The target is a MarR family transcriptional regulator from Leptospira: MISMKEKLSKQSIDAWAAGLKFYTLASSKIESDLTKMKAISLTWYDVLYSVYTKPKKRSRMSDIAQEIILSKSALTRSVDKLVAEGFLKRERSEEDAREFIIEITPSGIQALRDSWPIYEEGIREVCASKLTPKETSELLRIFRKLNQT

The starting design is a 94-residue minibinder: SEAEIRELGENFKRFAARNIEDIQDVIEDGDTSPQSARAIRFTGQRTAVFAQIIRERIAASGGSESQERIAAEVRRISEEVRAALGRWERLRAQ

The predicted pose of the binder on its target:
């Protein structure tokens, strides 16, 4: 069926706006909790986790950049600080000297483990506790569909 | 509540300060990459949304004098973020 292009429905606009509000407030609350408990930041968590989930706990900088929304400057600064803290190791790629390979250390894995209980409780408070299992399943299905490229 | 609005205001200030710093870093580094454009614009949008949520919460609560001072500070800081974004966009256009 060929459809004419129409203005977005109010419901579509409201759904988009609700998502923006949810993400903004939810991430702010979780960041506040992490700060109060002197855990690592959400940014550091996201970077460490991106590497942690890779084979051999190693990742290209370019792959980290694709998985998280950070400026090139912010990602570089975060990796620099994480290396200085001993949470990451960095070395040049043998195949492309312009690219760095990032490896998470045992200390970096421990930082994730120490921070996860705080993050998990935050997710429960702002999201999971407000949804039924069916709603959670549908939310996951919907976001996977929206995230397809 | 007044305590919730105060906490939101403190969280906003911390969030916005980090964002201004990040924007200044990309300007200083001359970073106009597509990766940075997505991140900086997304951050700008979230700053605006956060500021609007705080204003709506204050309006809904009746707007005490201390809450109105928070609203004014949030508005001023939001303008600072917008100004920083504008400087970066001009750099990118060159």
């Amino acid at each position: 069926m060929i459809s004419m292009k129409e203005k977005l429905s109010k419901q579509s606009i409201d759904a988009w706006a609700a998502g923006l509000k949810f993400y903004t407030l939810a991430s702010s609350k979780i960041e506040s909790d992490l700060t109060k408990m002197k855990a690592i930041s959400l940014t550091w968590y996201d970077v460490l986790y991106s590497v942690y989930t890779k084979p051999k706990k190693r990742s290209r900088m370019s792959d980290i950049a694709q998985e998280i929304i950070l400026s090139k400057s912010a990602l570089t600064r975060s990796v620099d600080k994480l290396v200085a803290e001993g949470f990451l190791k960095r070395e040049r790629s043998e195949e492309d000297a312009r690219e760095f390979i990032i490896e998470i250390t045992p200390s970096g894995i421990q930082a994730l483990r120490d921070s996860w209980p705080i993050y998990e409780e935050g997710i429960r408070e702002v999201c999971a506790s407000k949804l039924t299992p069916k709603e959670t399943s549908e939310l996951l299905r919907i976001f996977r569909k929206l995230n397809q490229t | 509540s007044e305590a919730e609005i105060r906490e939101l205001g403190e969280n906003f200030k911390r969030f916005a300060a980090r964002n201004i710093e990040d924007i200044q870093d990309v300007i200083e580094d001359g970073d106009t990459s597509p990766q940075s454009a997505r991140a900086i614009r997304f951050t700008g949008q979230r700053t605006a949304v956060f500021a609007q949520i705080i204003r709506e919460r204050i309006a809904a609560s009746g707007g005490s004098e201390s809450q109105e001072r928070i609203a004014a500070e949030v508005r001023r800081i939001s303008e600072e973020v917008r100004a920083a974004l504008g400087r970066w966009e001009r750099l990118r256009a060159q």

The binder's second helix lies against target residues from Leu20 to Ser28 and the target loop Ile69 to Ser71. Its first helix and the following loop make polar contacts with target Glu31, Lys36, Ser73 and Arg77. All structures and binding outcomes here are computer predictions, not measurements.

Is the Val26Leu, Asp31Asn and Arg46Ser variant predicted to bind more strongly or more weakly than the starting design? Far more weakly. Originally, binder Val26 grazes target Ser71 and Ser73, binder Asp31 hydrogen-bonds to Ser73, and binder Arg46 rests on target Tyr23. The variant cannot be placed reliably, so its contacts offer no explanation.

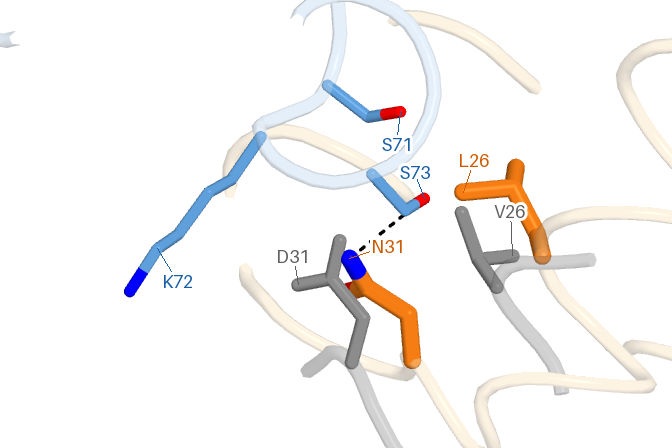
Asp31Asn and Val26Leu beside target Ser71, Lys72 and Ser73, with old side chains gray, new ones orange and target residues blue. Dashes in these pictures mark polar contacts in a single prediction; the text follows the consensus of the predictions, so the two can differ.

Do Gln35Glu and Ser36Leu damage the starting interface? Yes, predicted binding suffers greatly. These second-helix residues give up hydrogen bonds to the target backbone at Leu70 and Lys72, the binder shifts, and its Asp31 releases target Ser73. Leucine may be too bulky for the serine's place, though neither mutation is tested alone.

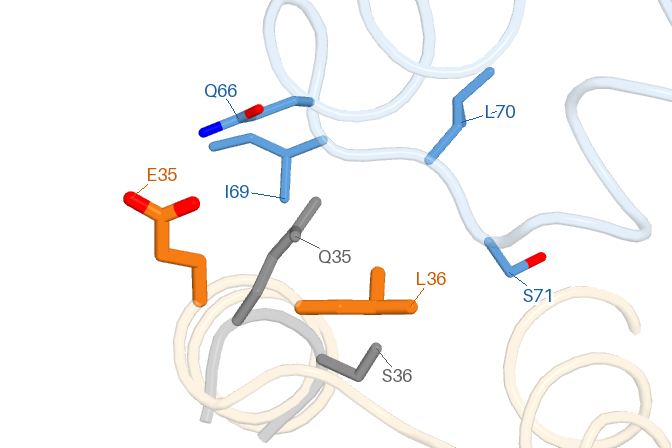
Ser36Leu and Gln35Glu near target Ile69, Leu70 and Ser71, with the old binder overlaid on the new pose.

Does Gln35Leu leave predicted affinity intact? Yes, it is about the same, and the starting design stays. Leucine trades the hydrogen bond to target Leu70 and contact with Lys72 for nonpolar packing against target Ala65, suggesting that this bond is replaceable.

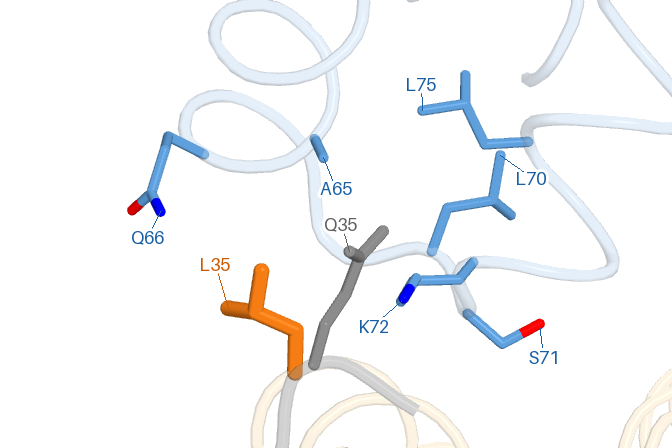
Gln35Leu among target Ala65, Leu70 and Lys72.

Do Asn11His, Val26Leu and Phe42Leu make a stronger or weaker binder? A much weaker one is predicted, with no dependable bound structure. Beforehand, binder Asn11 only brushes target Ser28 and Ser32, while binder Phe42 lies against target Tyr23 and Ile69, packing that a smaller leucine may not match.

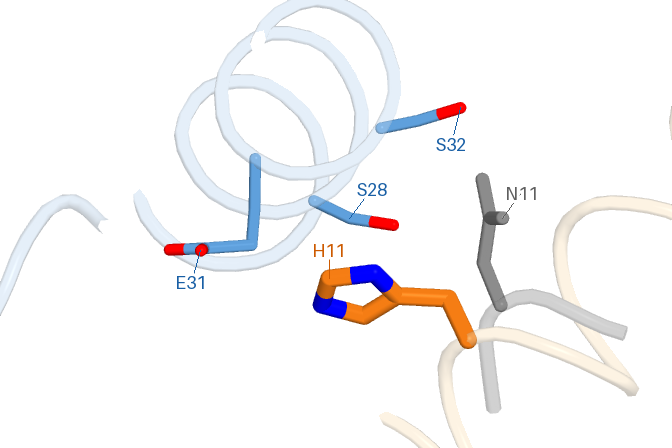
Asn11His near target Ser28, Glu31 and Ser32.

Does Val26Leu alone harm the interface? Yes, modelled binding falls sharply. Where valine on the first helix scarcely meets target Ser71 and Ser73, leucine presses against both, and binder Arg18 loses its salt bridge to target Glu31. There is probably little room for a larger nonpolar group beside these serines.

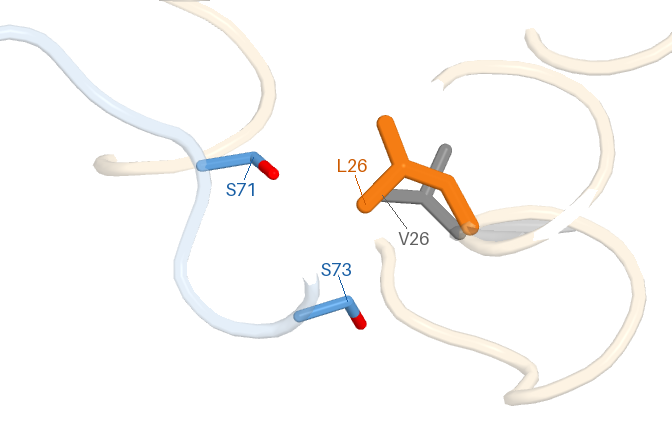
Val26Leu beside target Ser71 and Ser73.

Is affinity preserved with Val26Phe and Phe42Ile? No, it is predicted to drop steeply. Binder Phe26 meets target Ser71, while binder Ile42 abandons target Tyr23 and Ile69 and only skims Leu20. The binder shifts, losing the hydrogen bonds from its Asp31 and Gln35. Crowding at position 26 may again contribute.

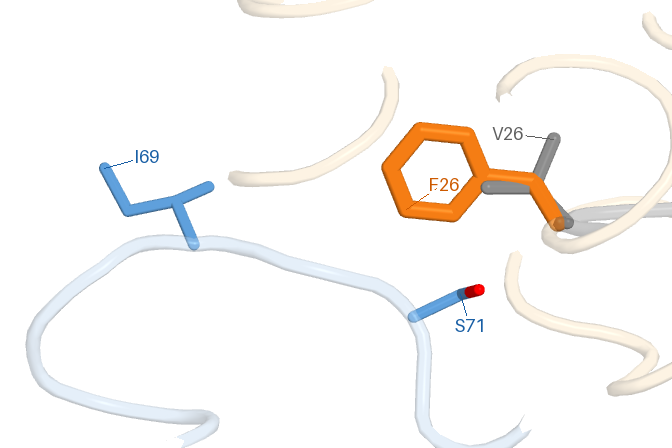
Val26Phe near target Ile69 and Ser71, with the old binder overlaid on the new pose.

Is the Asp31Pro and Val49Glu design stronger or weaker than the start? Far weaker in the prediction, which finds no trustworthy placement. Proline cannot reproduce the loop aspartate's hydrogen bonds to target Ser73, and glutamate puts a charge where valine nestles against target Leu20 and Lys21. Either could be costly.

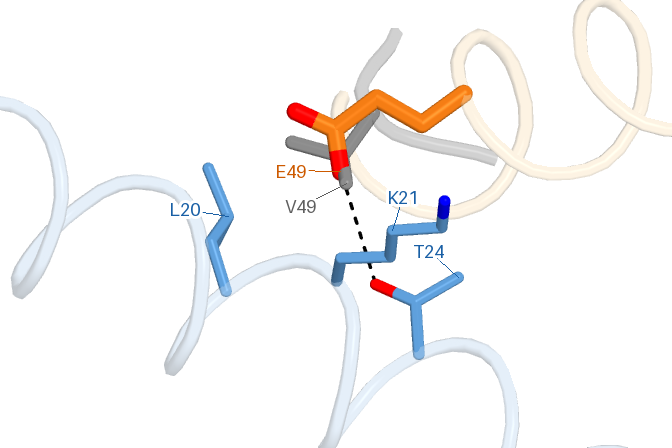
Val49Glu beside target Leu20, Lys21 and Thr24.

Do Asp29Glu and Arg46Val damage the interface? No, they are predicted to benefit binding, and both are carried forward. Binder Val46 adds target Thr24 to the arginine's contact with Tyr23, while binder Glu29 loses the hydrogen bond to target Ser73. Binder Asp31 also releases that serine, but binder Asp22 now bonds to it and to target Ser71. The added packing and new bonds may outweigh the losses.

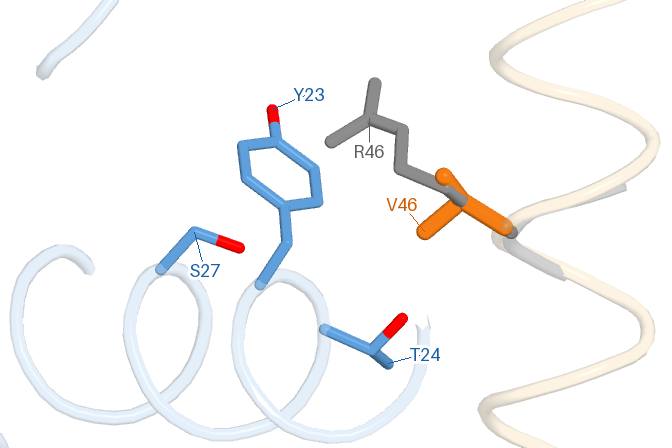
Arg46Val beside target Tyr23, Thr24 and Ser27.

Do Glu7His, Gln35Phe and Ala39Ser leave this new design's affinity intact? No, computed affinity drops greatly. Histidine forfeits a salt bridge to target Lys36 and a hydrogen bond to Ser32. Phenylalanine moves onto target Ala65, and serine loosens alanine's fit against the target loop. Since leucine at binder position 35 was tolerated earlier, the other mutations are plausible suspects.

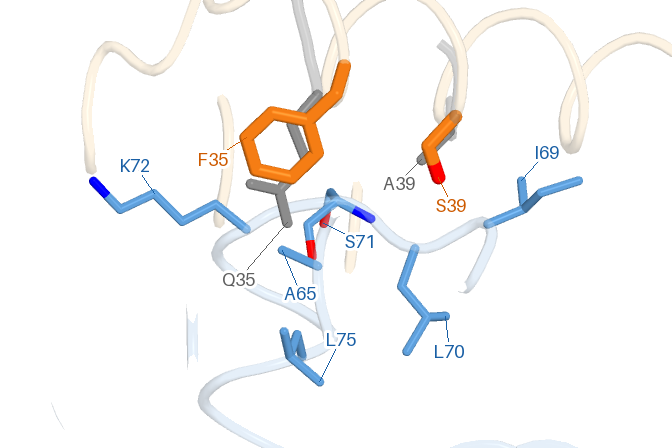
Gln35Phe and Ala39Ser near target Ala65, Ile69, Leu70 and Ser71.

Is the Val26Ala, Ile40Phe and Val46Arg variant stronger or weaker than the best design so far? It is predicted to be stronger, and all three mutations are kept. On the binder's second helix, Phe40 reaches target Ser71 where isoleucine had no lasting contact, and the restored Arg46 keeps target Tyr23 but not Thr24. Binder Ala26 just grazes target Ser73, which bonds to binder Asp31 again instead of Asp22. A smaller residue 26 may make room for the ring, but the effects are not separated.

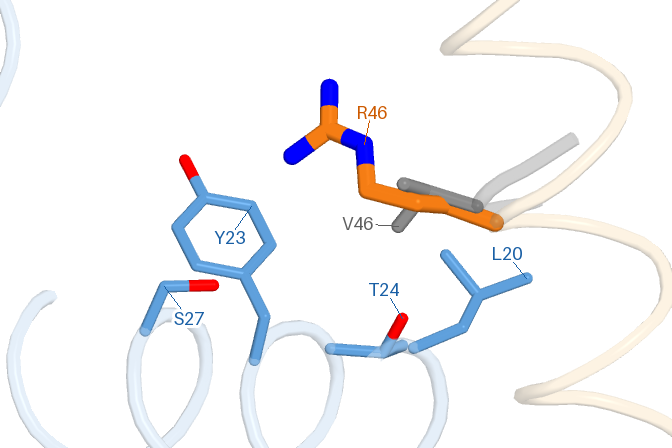
Val46Arg beside target Leu20, Tyr23 and Thr24.

Do Asn11Ala, Arg18Lys and Phe50Leu hurt the interface? Yes, predicted binding suffers. Alanine loses a hydrogen bond to target Ser32, and lysine, like the arginine, makes only glancing contact. Binder Phe50 spans target Thr24, Leu25 and Ser28, whereas leucine reaches only Thr24. Packing against target Tyr23 also disappears, so poorer coverage of this helix is a likely cause.

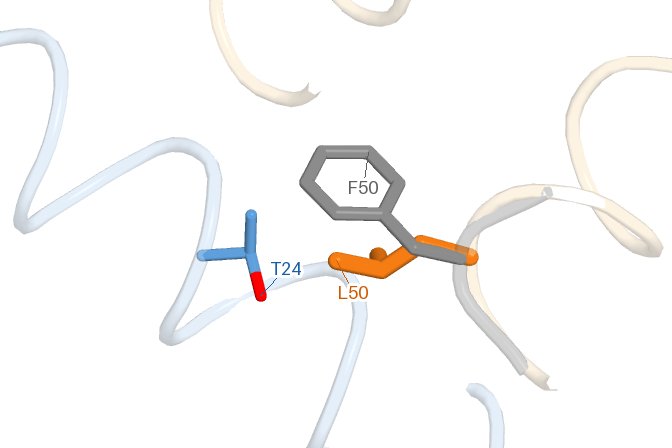
Phe50Leu beside target Thr24, with the old binder overlaid on the new pose.

Does affinity stay intact with Asp31Gln, Ala39Ser and Phe50Gln? No, it is expected to fall a long way, and no reliable complex emerges. The mutations alter the hydrogen-bond partner of target Ser73 and put polar groups where alanine fits the target loop and phenylalanine covers target Leu25. Their separate costs are unknown.

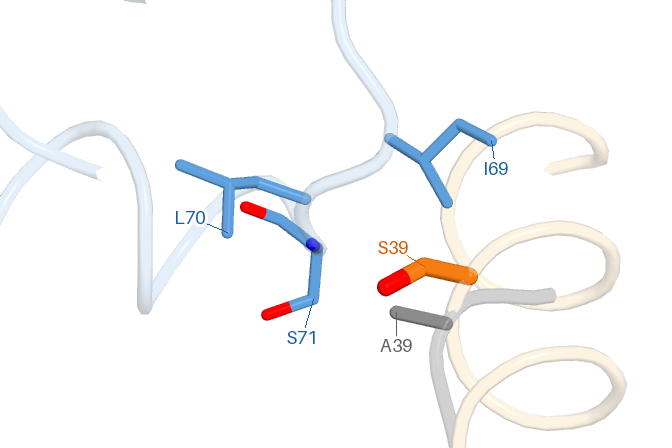
Ala39Ser beside target Ile69, Leu70 and Ser71.

Does Glu29Asp give a stronger or weaker binder? A stronger one by prediction, and it becomes the best design so far. Aspartate keeps the salt bridge to target Arg77 while also touching and hydrogen-bonding to Ser73. Binder Glu28 pairs with Arg77 too, and binder Arg18 bonds to target Thr35. In this background, the shorter acid seems better placed to serve both partners.

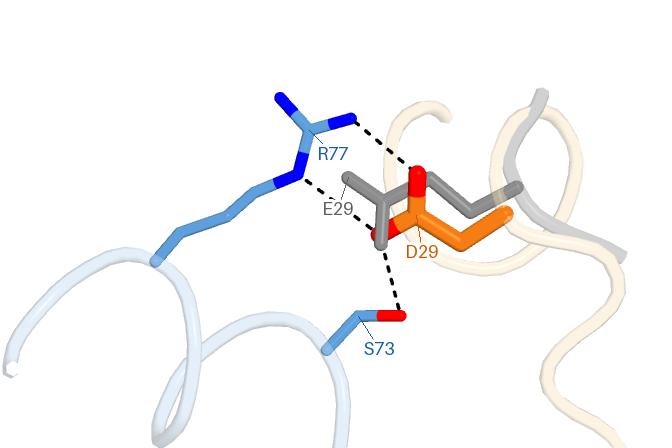
Glu29Asp with target Ser73 and Arg77.

Does Arg46Trp damage the interface? Yes, binding is expected to suffer. Tryptophan lies against target Leu20 and Tyr23 instead of Tyr23 and Thr24, and binder Phe42 loses its hold on that tyrosine. The large ring may displace its neighbour, which arginine and valine leave in place.

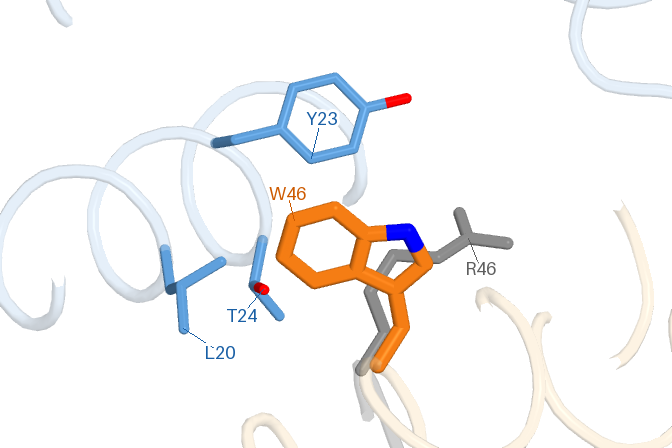
Arg46Trp beside target Leu20, Tyr23 and Thr24.

Do Asn11Glu and Phe40Trp leave affinity unchanged? No, modelled affinity drops. Glutamate turns light contacts into a hydrogen bond with target Ser28 and packing against Ser32, and tryptophan stays on target Ser71. However, binder Ala39 loses target Ile69, and binder Arg18 loses its bonds to target Glu31 and Thr35. The bigger ring or the new charge may disturb the fit.

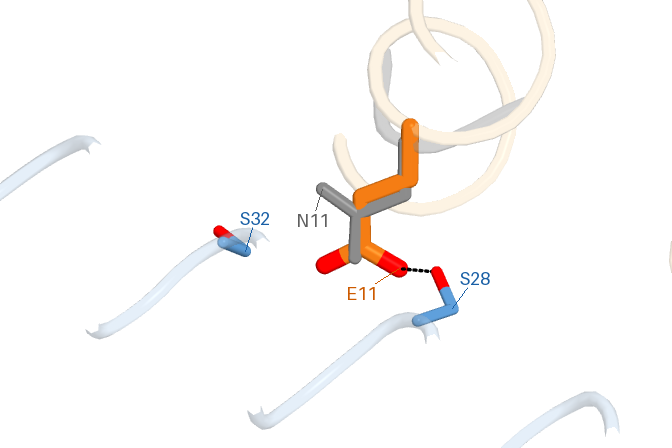
Asn11Glu with target Ser28 and Ser32.

Is the Val49Ala and Arg82Asp variant stronger or weaker than the best design so far? Neither: predicted binding is about on par, and the mutations are not kept. Alanine retains target Leu20 but releases Lys21, which forms a possibly compensating salt bridge with binder Glu56. Position 82, on the binder's third helix, has no stable target contact either way.

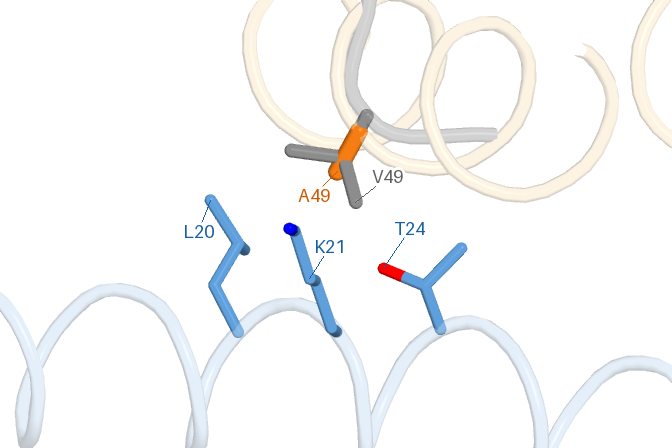
Val49Ala near target Leu20, Lys21 and Thr24.

Does Arg14Thr harm the interface? No, computed binding holds, though the mutation is not adopted. This first-helix arginine only skims target Ser32 and Thr35, so little seems lost when threonine makes no lasting contact.

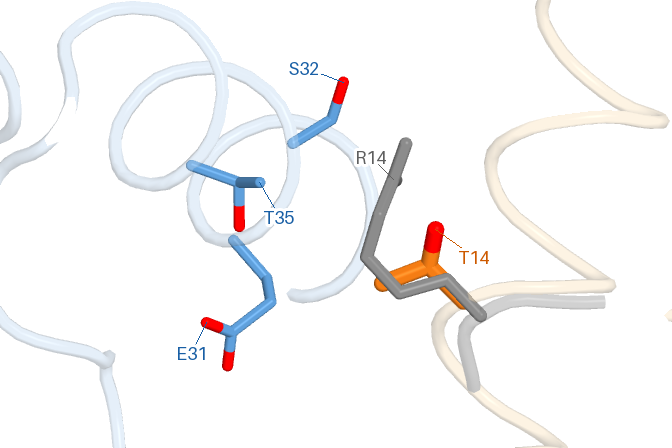
Arg14Thr near target Glu31, Ser32 and Thr35.

Do Leu8Phe and Asp25Glu leave affinity intact? No, predicted affinity declines. On the first helix, phenylalanine loses leucine's faint contact with target Leu25, while glutamate keeps the salt bridge to target Arg77. Binder Arg18 releases target Thr35, but hydrogen bonds form elsewhere, so the contacts do not clearly explain the decline.

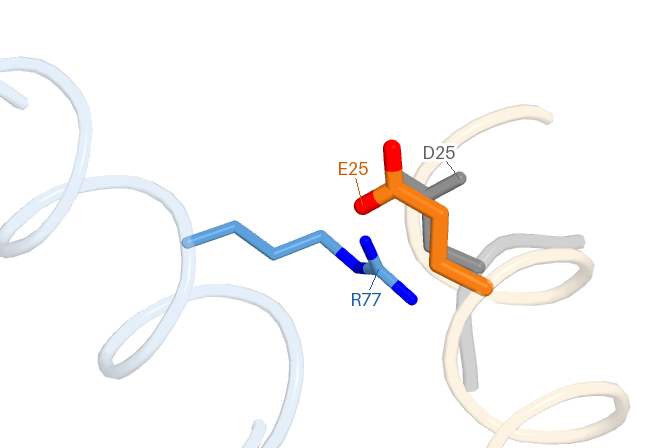
Asp25Glu with target Arg77.

The best design overall is the one produced by Glu29Asp: SEAEIRELGENFKRFAARNIEDIQDAIEDGDTSPQSARAFRFTGQRTAVFAQIIRERIAASGGSESQERIAAEVRRISEEVRAALGRWERLRAQ

Positions 29 and 46 have returned to their original residues, so it differs from the start only by Val26Ala and Ile40Phe, yet it is predicted to bind far better.

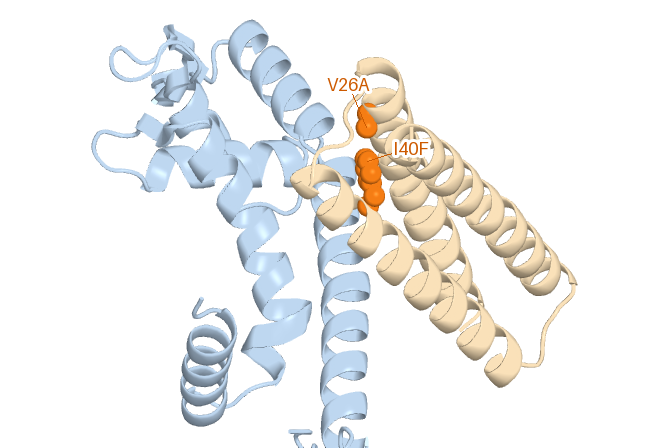
The final complex, with the target pale blue, the binder pale orange and side chains that differ from the start as orange spheres.

Against this target, the predictions favor acidic binder residues facing target Ser73 and Arg77: aspartates at 25, 29 and 31, supported by Glu28. Around the target loop at Ile69 to Ser71, they favor small binder residues at 26, 36 and 39, with phenylalanine at 40. Along the target helix from Leu20 to Ser28, they favor binder phenylalanines at 42 and 50, arginine or valine at 46, and nonpolar packing from 49 and 53. Several of these preferences rest on combined mutations, and position 53 is never varied. Binder positions 14, 35, 49 and 82 tolerate some change. The clearest things to avoid are a larger side chain at 26 and tryptophan at 46, and designs with polar replacements at 39, 49 or 50 are also predicted to fare poorly.